The starting design is a 74-residue minibinder that lays three helices and their neighbouring loops against its target, an MmcQ/YjbR family DNA-binding protein from Chloroflexota.

The target sequence is MTNQHFPHKATLDRLLLQLPGVQGGQAFGYPAYKIDRKIFLFVDGTGIAIKLPAARVQDLIASDDPAMGPLEVETGVVWREWVSIDRADPEDYAQDMPLVAESIEFVLSRR

The binder starts as RRARRRRFRNSIFEDIREKMSKLTEEQRKVFRAALREAGDADDANDDAFEELYRLLERLLEEDARASGRARRSQ

Folding the sequences together gives this model.
């Protein structure tokens, strides 16, 4: 059975689309969010991926937050500037808003 | 893979991996290189990610054509 709906999208829309300059978009046909026409966060399964500096991603993966993980896009291919976050309760993505702010700053600084 | 933190739950990358399993080794090498670059690109936008997926579709079409299935009557 194909799941067209992402259980956390409504929460992400509420948290993210209120931010100045953030617009909706798509990554591989899945919901995504962009700033200055660049994707900084996209939906992956029940989780999200957030674009951050590689060193920051490694710190998060090494932390004791069990929701954090690497984004393995293919066997042996890890996107080093993206952290994967998977939280069971969609409302818990509110915890990640500081990382969203870091990501927006990161993406804007590379211009 | 016994130690995965993330299961395959409606993941776009699991779909991509399944499609890649149908490619030749040379085609997988091409797509892996493109995939590796895309996530870390400074201009990762809607069009760039869509173009990556279209590359995958194009490579799959090359296999169908190379097998002679569609072109043999032309």
């Amino acid at each position: 059975m194909t799941n067209q709906h992402f259980p956390h999208k409504a929460t992400l829309d509420r948290l993210l689309l209120q931010l100045p300059g953030v617009q909706g978009g798509q990554a591989f046909g899945y919901p995504a969010y962009k700033i200055d026409r660049k994707i900084f966060l996209f939906v992956d399964g029940t989780g999200i991926a957030i674009k951050l500096p590689a060193a920051r991603v490694q710190d998060l993966i090494a932390s004791d937050d069990p929701a954090m993980g690497p984004l393995e896009v293919e066997t042996g291919v890890v996107w080093r500037e993206w952290v994967s976050i998977d939280r069971a309760d969609p409302e818990d993505y509110a915890q990640d808003m500081p990382l969203v702010a870091e990501s927006i700053e990161f993406v804007l600084s590379r211009r | 893979r016994r130690a995965r933190r993330r299961r395959f739950r409606n993941s776009i990358f699991e779909d991509i991996r399944e499609k890649m399993s149908k490619l030749t080794e040379e085609q997988r090498k091409v797509f892996r290189a493109a995939l590796r670059e895309a996530g870390d690109a400074d201009d990762a936008n809607d069009d760039a990610f869509e173009e990556l997926y279209r590359l995958l579709e194009r490579l799959l079409e090359e296999d169908a054509r190379a097998s002679g299935r569609a072109r043999r009557s032309q």

Binder residues I12, F13, I16, F49, L52 and Y53 gather around the target's F28. The second helix lies along the target loop from V73 to W79, and the acidic stretch after it reaches the target's K34 and R110. Every structure and outcome here comes from computational prediction, with nothing measured in an assay. Each round mutates the best design so far, which we call the baseline.

We begin with R36P, D40E and L52K, flagged as probably far looser than the baseline. Binder R36 had rested on target V77, D40 on E81 and L52 on F28, but the mutant cannot be placed reliably. Proline may disrupt the second helix, and lysine brings charge to a hydrophobic contact, though we cannot separate the effects.

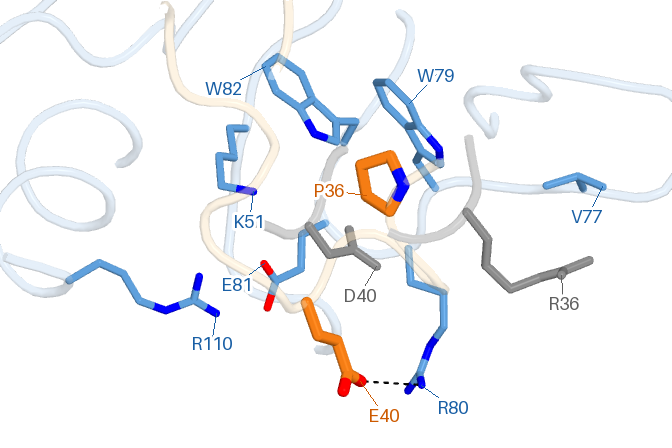
D40E and R36P near target V77, W79 and E81, with old side chains gray, new ones orange and target residues blue. Here and below, any dashes link polar atoms that lie close in one sampled model; the description keeps to bonds found in a majority of the models.

With F49M, the binder is expected to bind less tightly. In the third helix, phenylalanine fits against the target's A27, F28, I39, F42 and W79, whereas methionine keeps only F28 and W79. A flexible chain seems to fill this hydrophobic site less well than a broad ring.

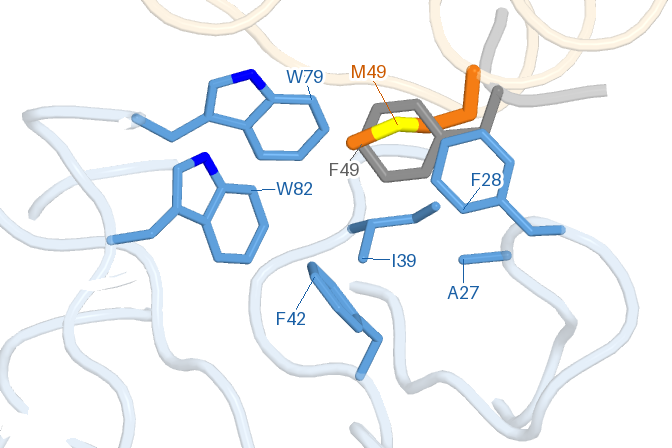
F49M among target A27, F28, I39, F42 and W79.

Versus the baseline, N45T is predicted to bind better, and we carry it forward. Both old and new loop residues merely brush the target around R37 and I39. The pose shifts, however: binder D43 gains a salt bridge to target K38, and binder N10 meets target Q4, while a backbone hydrogen bond to target K51 disappears. Threonine may act indirectly, by shaping the loop.

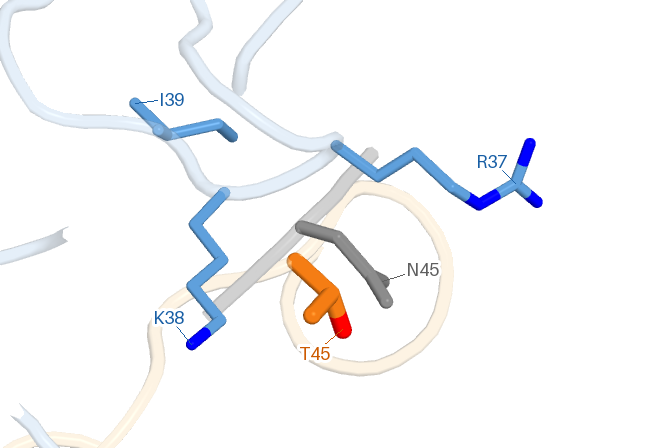
N45T beside target R37, K38 and I39.

S11I, F13V and L52A come out as probably far looser. Binder I11 trades a side-chain hydrogen bond to target D44 for a backbone one and packs against Q4 and G45. Valine at 13 keeps target V73 but loses F28, F42 and L71, while alanine at 52 scarcely reaches F28. The pose shifts, and thinner hydrophobic packing is a plausible cause.

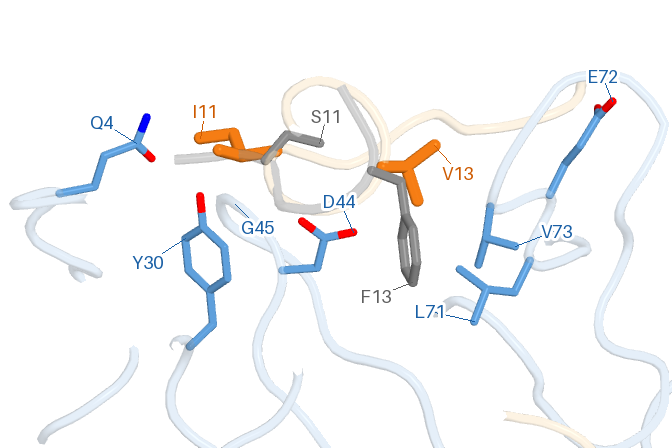
F13V and S11I near target Q4, D44, G45 and V73.

With R2Y, N10D and L52I, we expect much weaker binding. Binder position 2 loses a marginal contact, and isoleucine at 52 still meets target F28. Aspartate at 10 gives up target Q4 and the backbone pairing with G45, bonding to Y30 instead. Any of these could contribute.

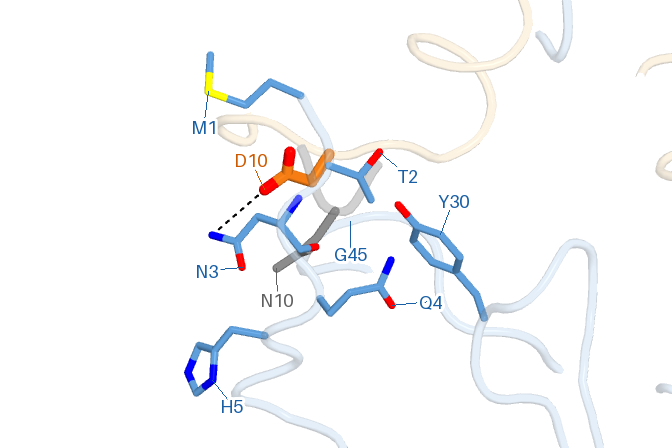
N10D near target Q4, Y30 and G45.

Against the baseline, D43E is predicted to bind equally well, so we keep aspartate. Both acids pack against target K38 and form the salt bridge, suggesting that this loop position tolerates extra length when the charge stays.

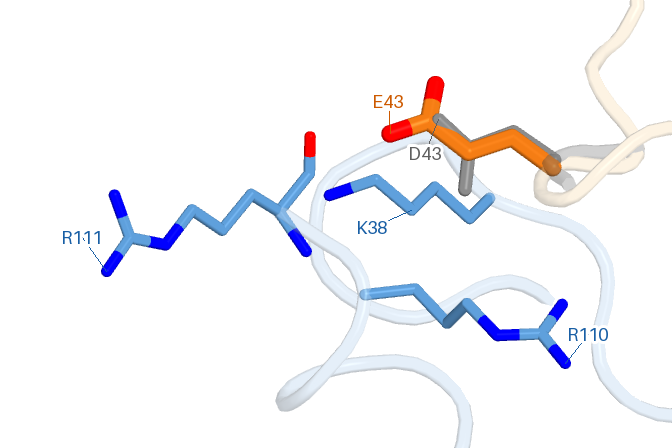
D43E with target K38 and R110.

A44I, D46A and L52D are flagged as probably far looser. Binder I44 preserves the backbone bond to target I39 and the packing on W82. Alanine at 46, however, loses the salt bridge to target K34, and aspartate at 52 sets a charge against the ring of F28. Either could be costly.

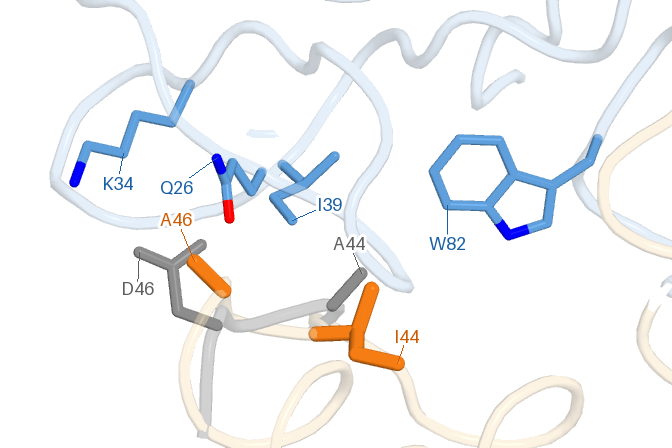
A44I and D46A near target K34, I39 and W82.

With I16M, M20E and R36L, binding is expected to be much weaker. Binder positions 16 and 36 still touch target F28 and V77, respectively. Glutamate at 20 replaces a neutral neighbour of target E74 with a like charge. Repulsion may contribute, and as the pose shifts, backbone bonds to target D44 and G45 are lost.

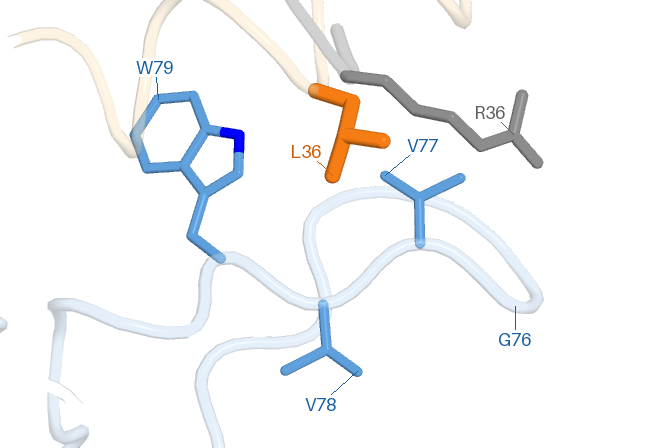
R36L beside target V77 and W79.

Relative to the baseline, R7E, R17Y and L35I are predicted to bind far worse. Binder position 7 had only grazed target T46, and tyrosine at 17 preserves the hydrogen bond to the backbone of E72. Isoleucine at 35 trades packing on target E74 for W79. The pose shifts, and binder A38 and D43 lose packing, but no single culprit emerges.

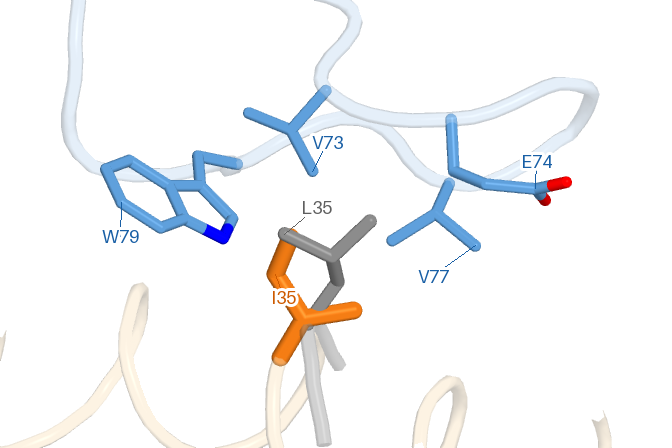
L35I among target V73, E74, V77 and W79.

L52A on its own registers as probably far looser. Leucine in the third helix lies against target F28, which alanine hardly reaches. Nearby contacts also rearrange, with binder A38 leaving target W79. Because this mutation stands alone, we can infer that hydrophobic bulk matters here, and that it could account for much of the loss with S11I and F13V.

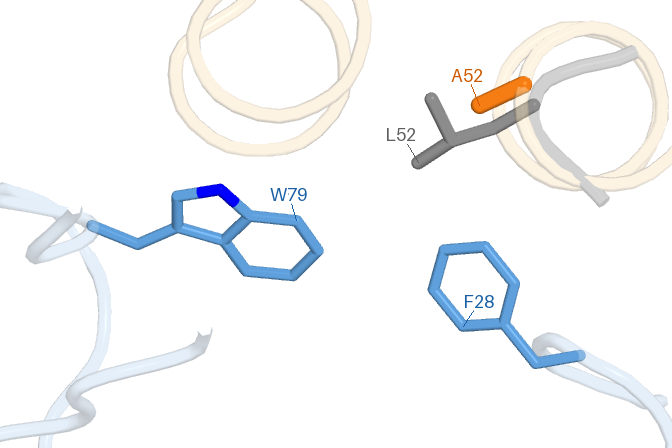
L52A beside target F28 and W79.

With D43P, the binder is expected to bind much less tightly. Proline still touches target K38 but cannot form the salt bridge. Since glutamate is tolerated, the missing charge is a reasonable explanation, although proline's constraint on the loop backbone could matter too.

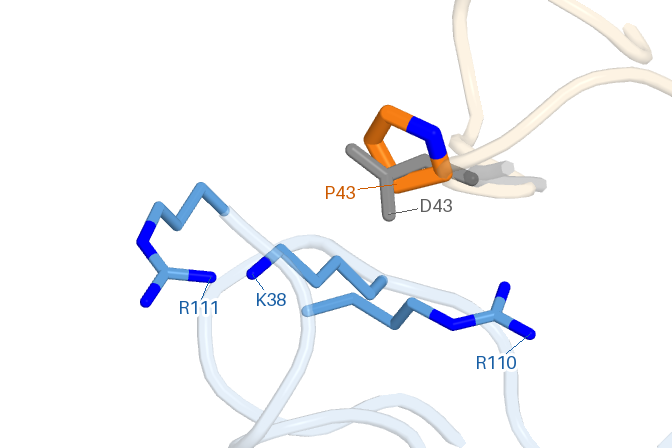
D43P with target K38 and R110.

Versus the baseline, R2K, R32Q and L52I give much weaker predicted binding. Binder K2 makes no lasting contact, and I52 stays on target F28. Glutamine at 32, in the second helix, reduces a salt bridge with target E74 to a hydrogen bond and loses packing on V77. That may hurt, but so might isoleucine's different branching.

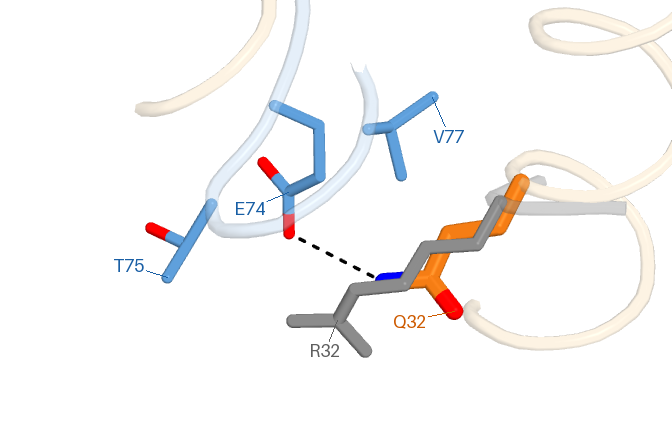
R32Q near target E74, T75 and V77.

R4F, D42S and L52F are flagged as probably far looser. Binder F4 finds no stable partner, and F52 still meets target F28. Serine at 42 surrenders the salt bridge, backbone bond and most of the contact with target R110. That loss and the larger ring at 52 are both candidate causes.

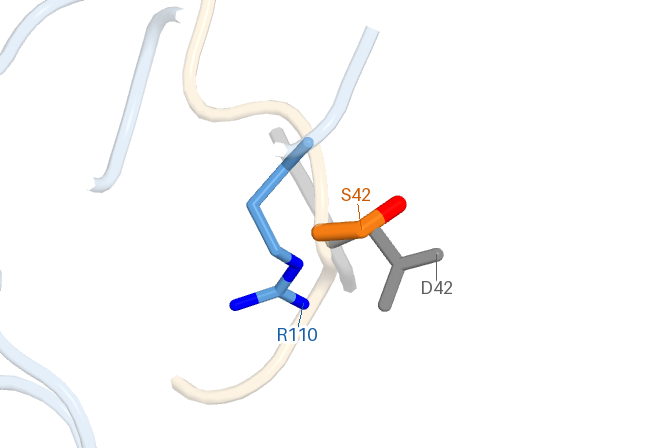
D42S beside target R110.

With R7P, N10G and L56F, we expect far weaker binding. Binder position 7 remains peripheral, and 56 has no consistent target contact before or after. Glycine at 10 loses target Q4 and the backbone pairing with G45, while binder A38 and D43 lose packing elsewhere. The contacts do not tell us which mutation is responsible.

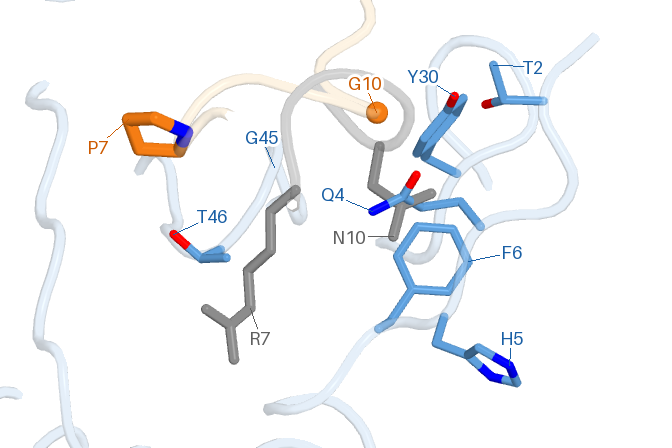
N10G and R7P near target Q4, Y30, G45 and T46.

Compared with the baseline, F49Y is predicted to bind about as well, and phenylalanine stays. Tyrosine retains the target's A27, F28, I39 and W79, losing only F42. Set beside methionine, this suggests that an aromatic ring matters more than that particular contact.

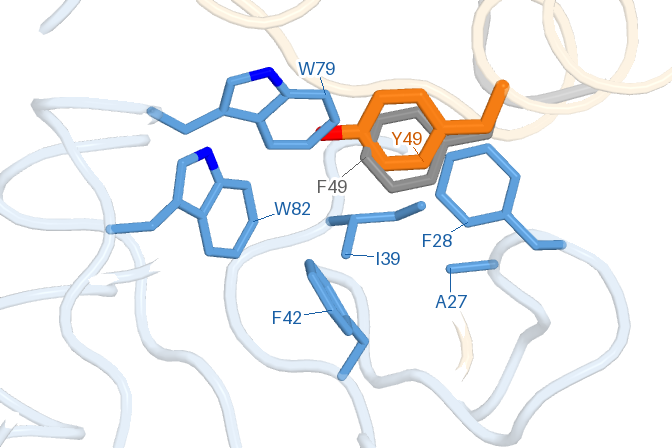
F49Y among target A27, F28, I39, F42 and W79.

N10G, F13R and D46E come out as probably tighter, and together they become the baseline. This time binder G10 keeps the backbone pairing with target G45, so glycine need not break it. Arginine at 13 gives up much of phenylalanine's hydrophobic packing but holds target V73 and gains a salt bridge to E72. Glutamate at 46 keeps target K34 while reaching G25 and the backbone of Q26. These polar gains may outweigh the lost packing and the hydrogen bonds lost by binder S11 and R17, but the credit belongs to the set.

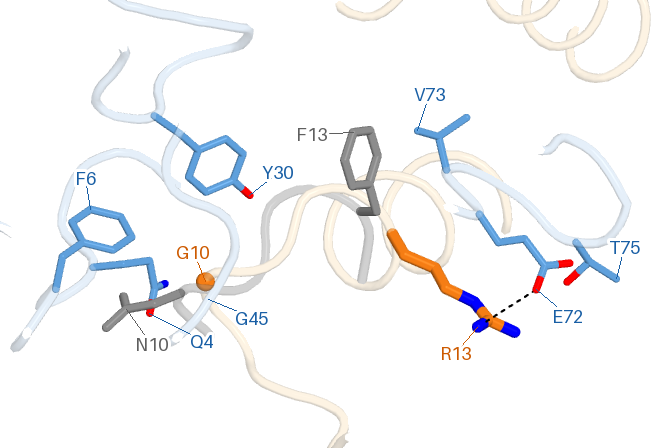
F13R and N10G near target Y30, G45, E72 and V73.

With D40L, A41Y and F49Y, binding is expected to be far weaker. Binder D40 and A41 had only skimmed the target, near R80, K51 and E81, and now no dependable pose emerges. F49Y alone was tolerated in the earlier baseline, so suspicion falls on the bulky hydrophobic replacements where the second helix ends.

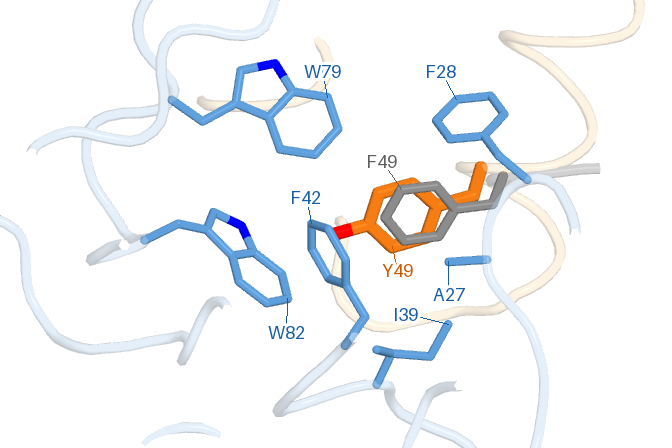
F49Y with target A27, F28, I39 and W79.

Versus the baseline, A3P, D42E and Y53R are predicted to bind better, and we keep all three. Binder position 3 stays clear of the target, and arginine at 53 packs on target F28 as tyrosine did. Glutamate at 42 still touches target R110 but loses the salt bridge and backbone bond. These contacts do not explain the gain, though they suggest that this salt bridge is dispensable.

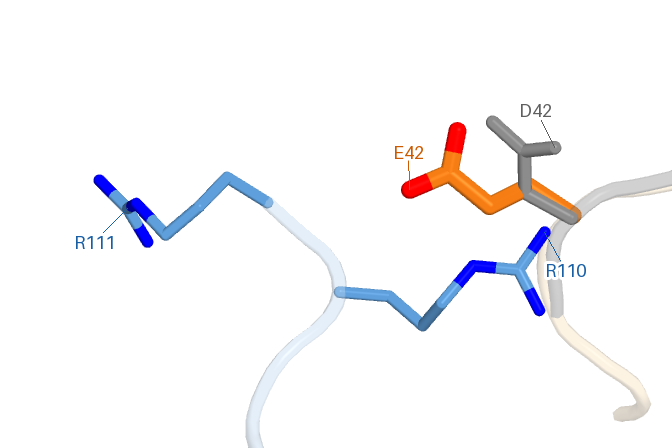
D42E near target R110 and R111.

That gives us the best design overall, carrying A3P, N10G, F13R, D42E, N45T, D46E and Y53R. Its interface is modelled with confidence, and it is predicted to bind far better than the start.

Its sequence is RRPRRRRFRGSIREDIREKMSKLTEEQRKVFRAALREAGDAEDATEDAFEELRRLLERLLEEDARASGRARRSQ

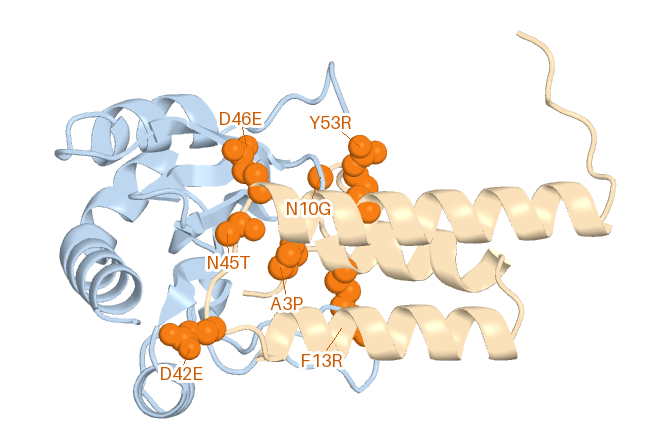
The whole final complex, with the target pale blue, the binder pale orange and side chains that differ from the start as orange spheres.

So what does this target want? The predictions favor hydrophobic cover for its F28 and W79, with an aromatic ring at binder position 49 and leucine at 52, supported by I12, I16 and L35. Alanine at 52 is too small, and its other replacements appear only in losing combinations. Around that core, the predictions favor complementary charges: an acid at binder 43 for target K38 and, on evidence from grouped mutations, an acid at 46 for target K34 and arginines at 13 and 32 for target E72 and E74. Threonine is favored at binder 45, and the best design retains backbone pairing from its positions 10 and 44 to target G45 and I39.

The predictions argue against methionine at binder 49, shrinking 52 and proline at 43. More tentatively, they discourage charge at 52, an acid facing target E74, proline within the second helix and bulky hydrophobic residues at binder 40 and 41.